Designing an antibody Fv against an acyl carrier protein

The site on this alphaproteobacterial acyl carrier protein poses a mixed chemical problem: hydrophobic side chains on its helices lie beside acidic, basic and hydroxyl groups. A binder has to cover the oily surface without leaving polar neighbours buried and unpaired.

Target: MAIADVNDILFKLSGIAAEHFGVAGLQLRESTTAADVPGWDSIAHIQLMLRVEEEFGIRFKTVEIGGVQNVGELARRVMDHLRQ

Starting binder: VH: DVQLQESGPSLVKPSQTLSLTCSVTGDSDIGYGMSWIRKFPGNRLEYMGYVLYDDETNYNPSLKSRISITRDTSKNQYYLDLNSVTTEDTATYYCANLIRPYWGQGTLVTVSA VL: DIVLTQSPATLSVTPGNSVSLSCRASQSVRNNLHWYQQKSHESPRLLIKAATRLESGIPSRFSGSGSGTDFTLSINSVETEDFGMYFCQQDRDSLFTFGGGTKLEIK

Structure prediction before any mutation:
């Protein structure tokens, strides 16, 4: 994976989330939370995280999925997994 | 490696409660949710429901008055209770991880007088 | 409930030939459609995730296509180990459902 900075990850996450939630043009910010996006409940969150794993070729630990407070945290965890 | 294994009775009488356990061994980092699925004679699959990491559940409406899915994280176990069974509940019962493509081997439960 | 209708119910094929299996959803599931194989006395095995994504370890002769309501699983050059049941499954809403299945059998 050639993505190395948070803005590139946010751009990719926005595309994934737009498709997952069915919201064309969705732009995620570091401060975006699940409450900011309609339909982002517990099951949708789990499904989104699995989609993120597939798109980036990474695998989250269980504690990482439940502990994400906002998209900035998610992006940083994706970046950490990619740098390993 | 992760293994899921169903356990419980293979024969249950009508009107009783069917209780099954799904035990998870190996890598414990798969605890985000567990589903129960059953296969009827004739090869039809039915999604029964799931329990998530936060104990949130969702049940097939056709079973909602009879089904309970629970978990015990200290034992890495998930449970299915199906009340008031009839012969139409005869099936092979599977647990399957919600996130990862891990399935148990299935256990045949026959409901017969 | 989202109903998944699979056709045909039974498909007979000579090994080496190619086949396509259909799954139609009663309402759009976008790409939240997955394909499973189940052989006799075995647990279901995931083949295709998100309509088109081949699961790791699955032979490349399997492929998936479609979105929305119409989906296809294709098997190029069927091998003898491919005979068995095939199910589509959707997870678009909180209640997941399976299709009725297609039995792939030797001609």
């Amino acid at each position: 994976m050639a993505i190395a900075d948070v803005n590139d990850i946010l751009f990719k996450l926005s595309g994934i989330a737009a498709e997952h939630f069915g919201v064309a043009g969705l732009q995620l910010r570091e401060s975006t939370t699940a409450a900011d996006v309609p339909g982002w409940d517990s099951i949708a969150h789990i499904q989104l995280m699995l989609r993120v794993e597939e798109e980036f070729g990474i695998r989250f630990k269980t504690v990482e999925i439940g502990g994400v407070q906002n998209v900035g945290e998610l992006a940083r965890r994706v970046m950490d997994h990619l740098r390993q | 490696d992760v293994q899921l294994q169903e356990s419980g009775p293979s024969l249950v009488k009508p009107s009783q409660t069917l209780s099954l356990t799904c035990s998870v061994t190996g890598d414990s980092d798969i605890g985000y949710g567990m589903s129960w699925i059953r296969k009827f004679p004739g090869n039809r699959l039915e999604y029964m429901g799931y329990v998530l990491y936060d104990d949130e559940t969702n049940y097939n409406p056709s079973l909602k008055s009879r089904i309970s899915i629970t978990r015990d994280t200290s034992k890495n176990q998930y449970y299915l209770d199906l009340n008031s069974v009839t012969t139409e509940d005869t099936a092979t019962y599977y647990c399957a991880n919600l996130i990862r493509p891990y399935w148990g081997q299935g256990t045949l439960v026959t409901v017969s007088a | 409930d989202i109903v998944l209708t699979q056709s045909p119910a039974t498909l007979s094929v000579t090994p080496g030939n190619s086949v396509s299996l259909s799954c139609r959803a009663s309402q759009s599931v976008r790409n939240n459609l997955h394909w499973y194989q189940q052989k006799s006395h075995e647990s279901p095995r995931l083949l295709i995730k998100a309509a088109t994504r081949l699961e790791s370890g699955i032979p490349s002769r399997f492929s998936g296509s479609g979105s929305g309501t119409d989906f296809t699983l294709s098997i190029n050059s069927v091998e003898t180990e491919d005979f068995g049941m095939y199910f589509c499954q959707q997870d678009r809403d909180s209640l997941f459902t399976f299709g009725g299945g297609t039995k792939l059998e030797i001609k």

Every structure and binding change here comes from a prediction model, with nothing measured in the lab. Numbering runs sequentially along each chain. Binder residues are labelled heavy-chain or light-chain, and all others belong to the target. Each design modifies, and is compared with, the baseline: the best design so far.

1. Could you tell me whether heavy-chain I30R and I99G with light-chain F96Y improve predicted affinity? Heavy-chain Ile30 grazes Thr62, heavy-chain Ile99 packs against Ile46, and light-chain Phe96 against Ile43.

Result: No, predicted affinity drops. The arginine still only grazes Thr62, the glycine loses Ile46, and the tyrosine trades Ile43 for a hydrogen bond to Gln47. Uncovering two isoleucines may cost more than that bond returns.

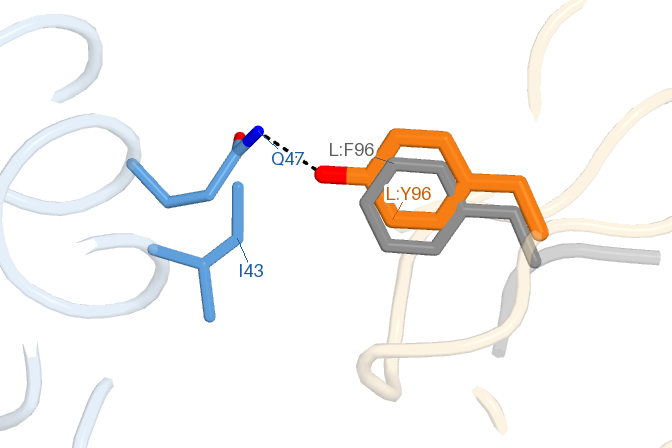
Light-chain F96Y beside target Ile43 and Gln47, with the old side chain gray, the new one orange and target residues blue. Dashes in these pictures mark polar contacts in a single prediction; only those that persist from model to model count as bonds in the text.

2. What would you expect from light-chain K49R and F96Y? Light-chain Lys49, in the framework, lies against Leu50 and forms a salt bridge with Glu54; light-chain Phe96 covers Ile43.

Result: Expect weaker binding, likely. Arginine keeps the bridge but loses the packing, and tyrosine again exchanges Ile43 for Gln47. Both changes give up nonpolar contact, a plausible cause.

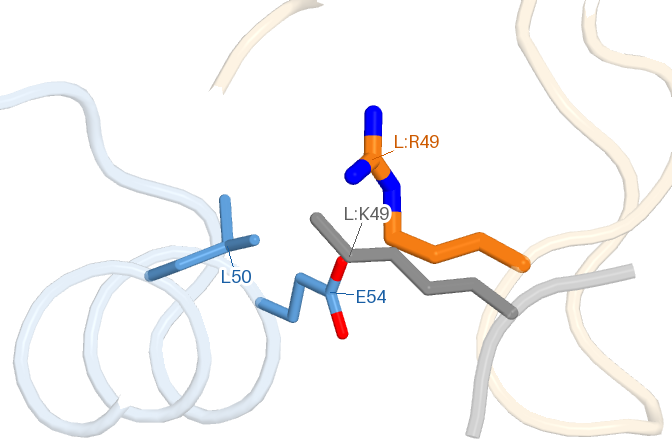
Light-chain K49R with target Leu50 and Glu54.

3. How do heavy-chain E56I and I99F with light-chain R53K change predicted affinity? Heavy-chain Glu56 hydrogen-bonds to Ser42, and heavy-chain Ile99 touches Ile46. Light-chain Arg53 pairs with Glu55 but sits near positively charged Arg51.

Result: They probably raise it, and this becomes the baseline. The phenylalanine spans Ile43, Ile46 and Leu50, the lysine pairs with Glu54, and the new isoleucine merely brushes Ser42. Broader hydrophobic coverage and less repulsion could both contribute.

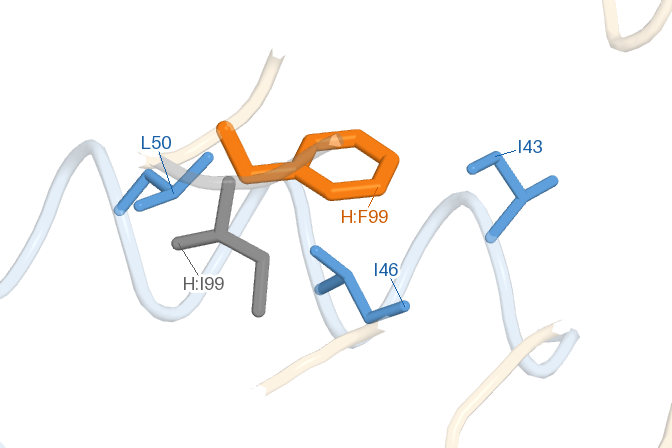
Heavy-chain I99F with target Ile43, Ile46 and Leu50.

4. Is the target predicted to be bound less tightly after heavy-chain Y50R, L52Y and Y53H? In that order, these CDR-H2 residues contact Ile43; Ser42, Ile43 and Ile46; and Ile46, Ile65 and Gly66.

Result: Yes, predicted binding is far weaker. The arginine hardly reaches Ile43, the new tyrosine keeps only Ile46, and the histidine shifts to Thr62 and Ile65. The loop seems to lose its hydrophobic fit.

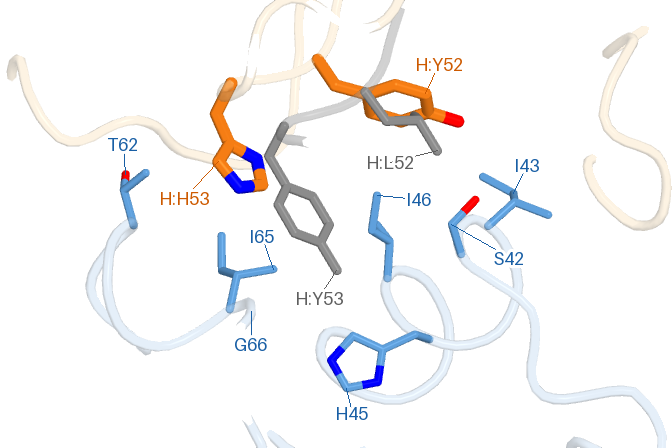
Heavy-chain Y53H and L52Y, with target residues including Ser42, Ile43, Ile46 and Ile65.

5. Do heavy-chain L52Y and F99I improve predicted affinity? The leucine and phenylalanine both cover Ile43 and Ile46, and also touch Ser42 and Leu50, respectively.

Result: No, predicted affinity drops sharply. The tyrosine retains all three of the leucine's partners, while the isoleucine loses Ile43. The contacts alone do not explain so large a fall.

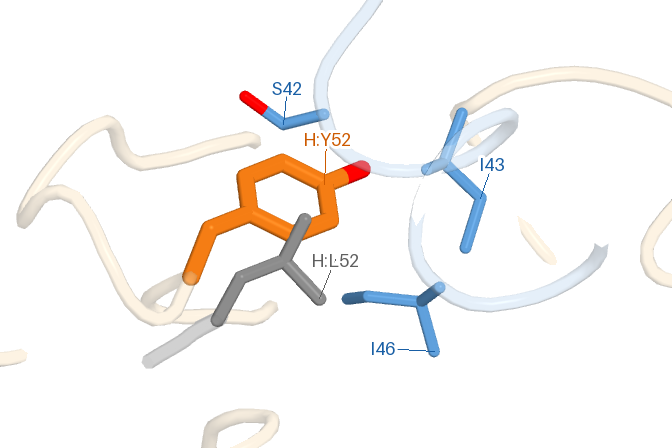
Heavy-chain L52Y with target Ser42, Ile43 and Ile46.

6. What would you expect from heavy-chain D54S with light-chain R30H and K49Y? Heavy-chain Asp54 hydrogen-bonds to Ser42, light-chain Arg30 bonds to the Glu19 backbone, and light-chain Lys49 pairs with Glu54.

Result: Expect weaker binding, likely. All three interactions disappear, suggesting that the replacements lack the necessary reach or charge.

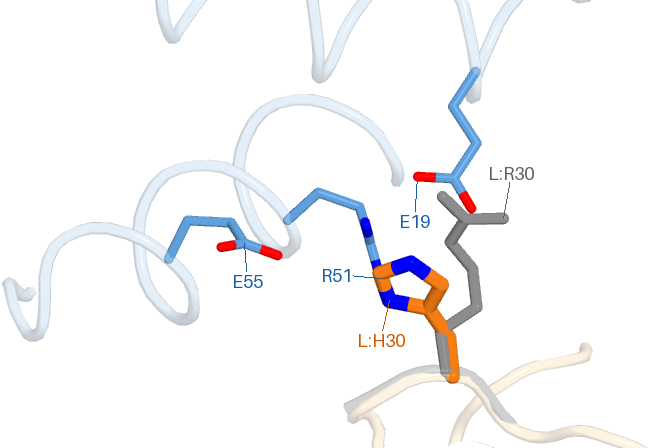
Light-chain R30H with target Glu19, Arg51 and Glu55, the old binder overlaid on the new pose.

7. How do heavy-chain D29T, Y32K and Y53F change computed affinity? Heavy-chain Asp29 touches Lys61 and hydrogen-bonds to Thr62. Heavy-chain Tyr32 covers Ile46, Leu50 and Ile65 and bonds to Glu53, while heavy-chain Tyr53 contacts Ile46, Ile65 and Gly66.

Result: They probably lower it greatly. The threonine loses the hydrogen bonds, the lysine touches only Thr62, and the phenylalanine loses Ile65. A charged side chain is likely a poor cover for this hydrophobic patch.

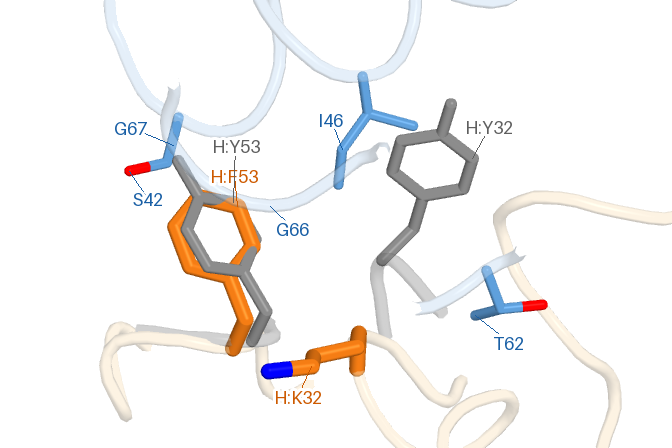
Heavy-chain Y32K and Y53F near target Ile46, Thr62 and Gly66, the old binder overlaid on the new pose.

8. Is the target expected to be bound less tightly after heavy-chain D29K with light-chain K49S and S94I? Heavy-chain Asp29 engages Lys61 and Thr62, light-chain Lys49 pairs with Glu54, and light-chain Ser94 skims Ile43.

Result: Yes, much less tightly, by prediction. The new lysine and serine make no lasting contact, and the isoleucine adds none. Nearby Arg59 and Lys61 may repel the introduced positive charge.

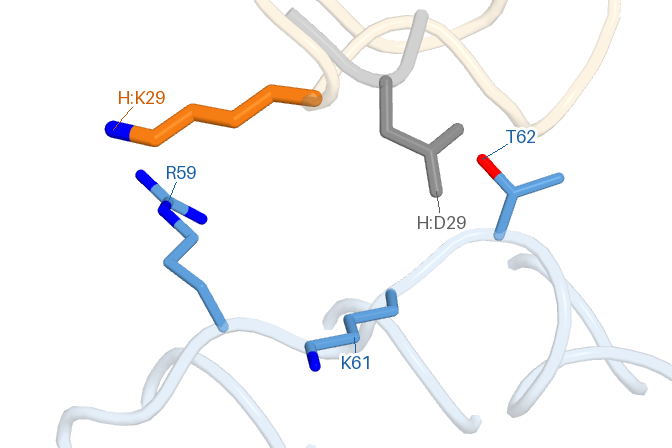
Heavy-chain D29K with target Arg59, Lys61 and Thr62.

9. Can you tell whether heavy-chain Y32I and F99I improve predicted affinity? Both rings cover Ile46 and Leu50; the tyrosine also reaches Ile65 and Glu53, the phenylalanine Ile43.

Result: No, predicted affinity is about steady, so the baseline stays. Heavy-chain Ile32 contacts Ile46, Thr62 and Ile65, while heavy-chain Ile99 keeps only Leu50. Heavy-chain Leu98 now meets Ile46, perhaps compensating. Since F99I is tolerated here, suspicion in design 5 falls on L52Y.

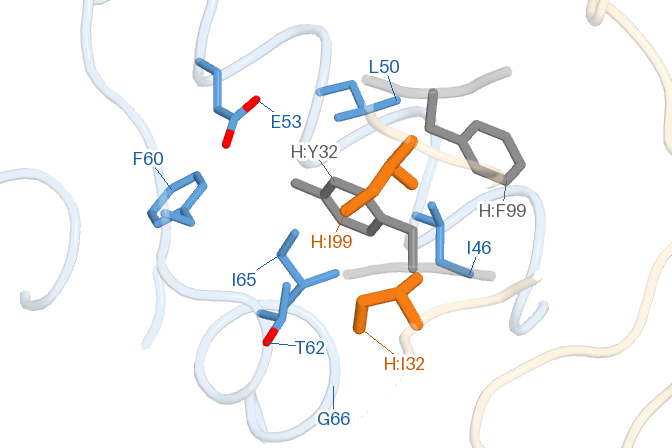
Heavy-chain Y32I and F99I, with target residues including Ile46, Leu50, Thr62 and Ile65.

10. What would you expect from heavy-chain Y32I with light-chain N31S? The tyrosine covers Ile46, Leu50 and Ile65 and bonds to Glu53; the asparagine hydrogen-bonds to Arg51.

Result: Expect stronger binding, probably, and both changes carry forward. The isoleucine holds Ile46 and Ile65, while the serine has no stable partner. Contacts are lost, so they do not account for the gain.

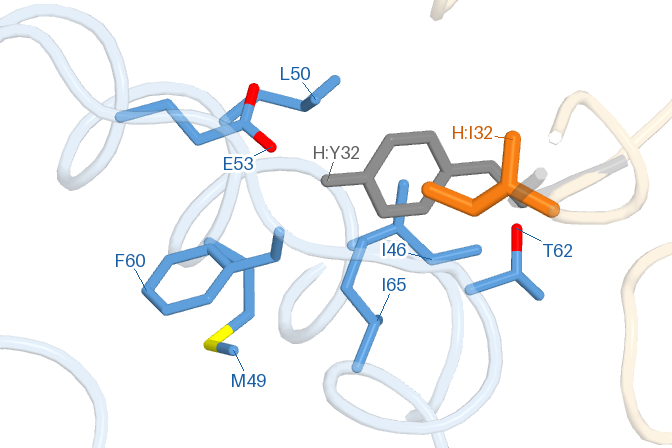
Heavy-chain Y32I, with target residues including Ile46, Leu50, Glu53 and Ile65.

11. How do heavy-chain G31L, I32V and F99H change modelled affinity? The glycine grazes Thr62, the isoleucine contacts Ile46 and Ile65, and the phenylalanine covers Ile43, Ile46 and Leu50.

Result: They probably lower it. The leucine's backbone bonds to Thr62, but the valine loses Ile65 and the histidine touches only Gln47 and Leu50. Smaller or more polar side chains apparently cover the isoleucines less well.

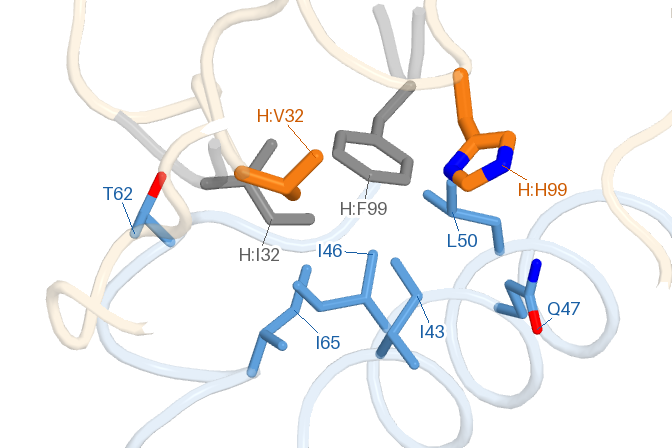
Heavy-chain F99H and I32V, with target residues including Ile43, Ile46, Leu50 and Ile65.

12. Is the target predicted to be bound less tightly after heavy-chain G31L, Y53R and R100I? The glycine sits by Thr62 and the tyrosine against Ile46 and Gly66. The arginine, in CDR-H3, pairs with Glu53, bonds to the Phe60 backbone and lies against Arg59 despite their like charges.

Result: Yes, the modelled binding is far weaker. The leucine only grazes Thr62, the new arginine leaves Ile46 for Thr62, and the isoleucine has no lasting partner. Losing both a polar anchor and aromatic packing probably outweighs any relief of repulsion.

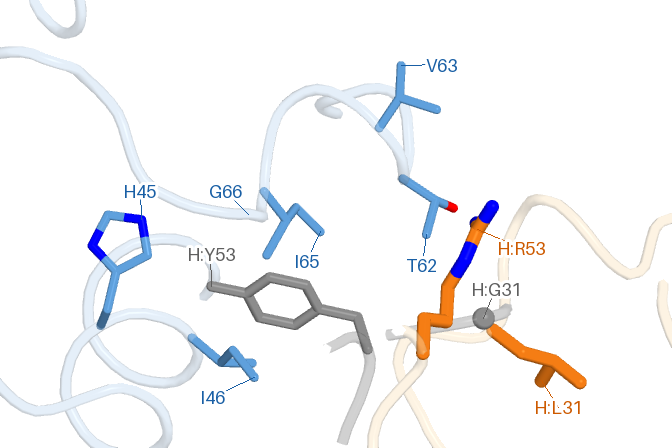
Heavy-chain Y53R and G31L, with target residues including Ile46, Thr62 and Gly66.

13. Do heavy-chain Y53T and D54S with light-chain N32F improve predicted affinity? The tyrosine contacts Ile46 and Gly66, the aspartate bonds to Ser42, and the asparagine brushes Gln47 and Arg51.

Result: No, predicted affinity drops steeply. The phenylalanine gains packing against His20 and Gln47, but both heavy-chain replacements disengage, and heavy-chain Leu52 loses Ser42 and Ile43. Gains elsewhere seem unable to offset a loosened CDR-H2.

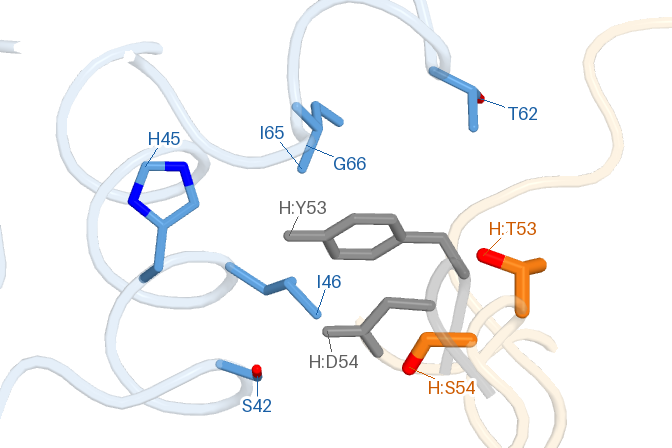
Heavy-chain Y53T and D54S, with target residues including Ser42, Ile46 and Gly66.

14. What would you expect from heavy-chain I32V and D54T with light-chain K49L? The isoleucine covers Ile46 and Ile65, the aspartate bonds to Ser42, and the lysine pairs with Glu54.

Result: Expect much weaker binding, likely. Valine keeps both contacts, but the two polar links vanish. As in designs 6 and 13, heavy-chain Leu52 loses Ile43, hinting that the aspartate helps seat its loop.

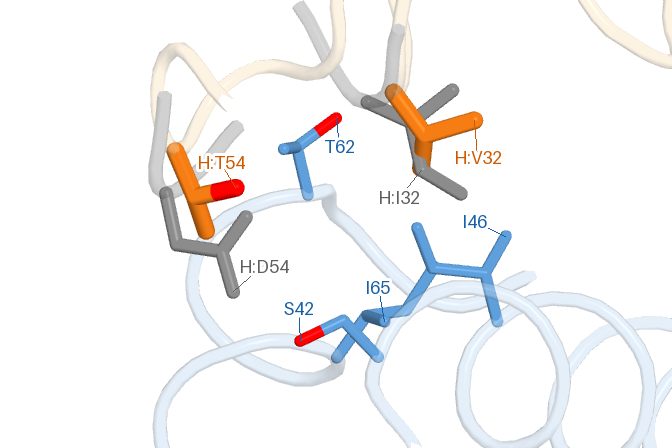
Heavy-chain I32V and D54T with target Ser42, Ile46, Thr62 and Ile65.

15. How do heavy-chain I30V, I32Y and G33I change computed affinity? In this stretch of CDR-H1, the first isoleucine grazes Thr62, the second covers Ile46 and Ile65, and the glycine has no steady contact.

Result: They probably raise it, giving a new baseline. The restored tyrosine keeps both partners, and the new isoleucine brushes Ile43. The backbones of heavy-chain Ser28, Val30 and Gly31 now bond to Thr62, while heavy-chain Asp29 swaps its Thr62 bonds for a salt bridge with Arg59. The benefit may come from reshaping the loop.

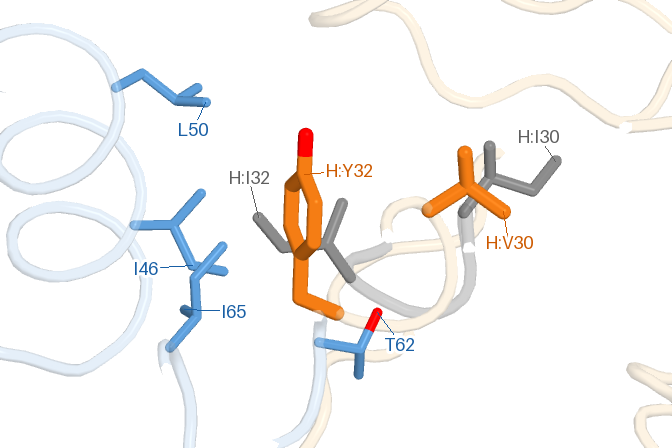
Heavy-chain I32Y and I30V with target Ile46, Leu50, Thr62 and Ile65.

16. Is the target expected to be bound less tightly after heavy-chain G31T, F99S and Y102W? The glycine's backbone bonds to Thr62, the phenylalanine spans Ile43, Ile46, Gln47 and Leu50, and the tyrosine skims Arg59.

Result: Yes, much less tightly in the prediction. The threonine loses the bond, the serine keeps only Leu50, and the tryptophan adds no firm contact. Thinner hydrophobic coverage and a disturbed CDR-H1 are both plausible causes.

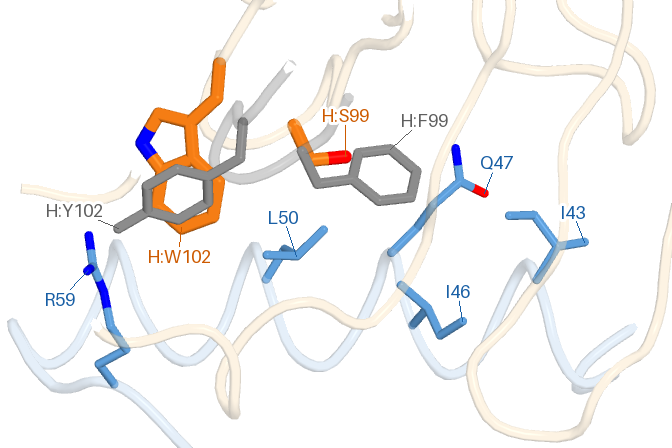
Heavy-chain F99S and Y102W, with target residues including Ile43, Ile46, Leu50 and Arg59.

17. Could you tell me whether heavy-chain S28N, I56V and R100G improve predicted affinity? The serine bonds to Lys61 and the Thr62 backbone, the isoleucine brushes Ser42, and the arginine engages Glu53, Arg59 and Phe60.

Result: No, predicted affinity falls a long way. The asparagine only grazes Thr62, and neither valine nor glycine holds a contact. As in design 12, losing the arginine's polar links is a likely contributor.

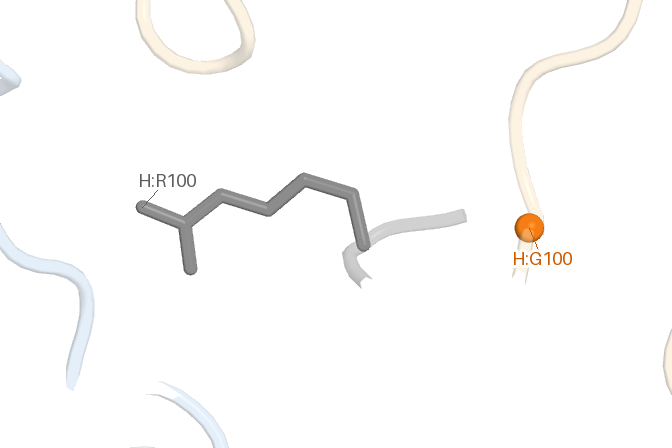
Heavy-chain R100G, the old binder overlaid on the new pose, with no target residue near enough to draw.

Design 15 is the best overall, with a confidently modelled interface and far better predicted binding than the start. It carries heavy-chain I30V, G33I, E56I and I99F, and light-chain N31S and R53K.

Final binder: VH: DVQLQESGPSLVKPSQTLSLTCSVTGDSDVGYIMSWIRKFPGNRLEYMGYVLYDDITNYNPSLKSRISITRDTSKNQYYLDLNSVTTEDTATYYCANLFRPYWGQGTLVTVSA VL: DIVLTQSPATLSVTPGNSVSLSCRASQSVRSNLHWYQQKSHESPRLLIKAATKLESGIPSRFSGSGSGTDFTLSINSVETEDFGMYFCQQDRDSLFTFGGGTKLEIK

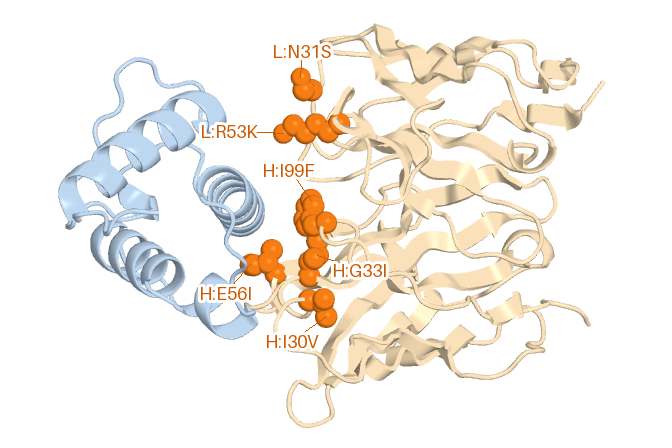
The final complex, with the target pale blue, the binder pale orange and side chains that differ from the start as orange spheres.

Because changes came in groups, individual preferences remain inferences. The predictions favor hydrophobic cover over Ile43, Ile46, Leu50 and Ile65, supplied by heavy-chain Tyr50, Leu52, Tyr53 and Phe99 and light-chain Phe96. Heavy-chain position 32 accepts tyrosine or isoleucine, and isoleucine can also serve at heavy-chain 99.

Around that patch, they favor matched polar partners: heavy-chain Asp54 for Ser42, heavy-chain Arg100 for Glu53 and the Phe60 backbone, heavy-chain Asp29 near Arg59 and Lys61, and CDR-H1 backbone bonds to Thr62. Light-chain Lys53 pairs with Glu54. Light-chain Lys49 also seems worth keeping: although it makes no firm final contact, every design replacing it fares worse.

The predictions argue against charged or small polar side chains over the hydrophobic patch, tyrosine at heavy-chain 52 or light-chain 96, positive charge at heavy-chain 29, and replacing heavy-chain Tyr53, Asp54 or Arg100.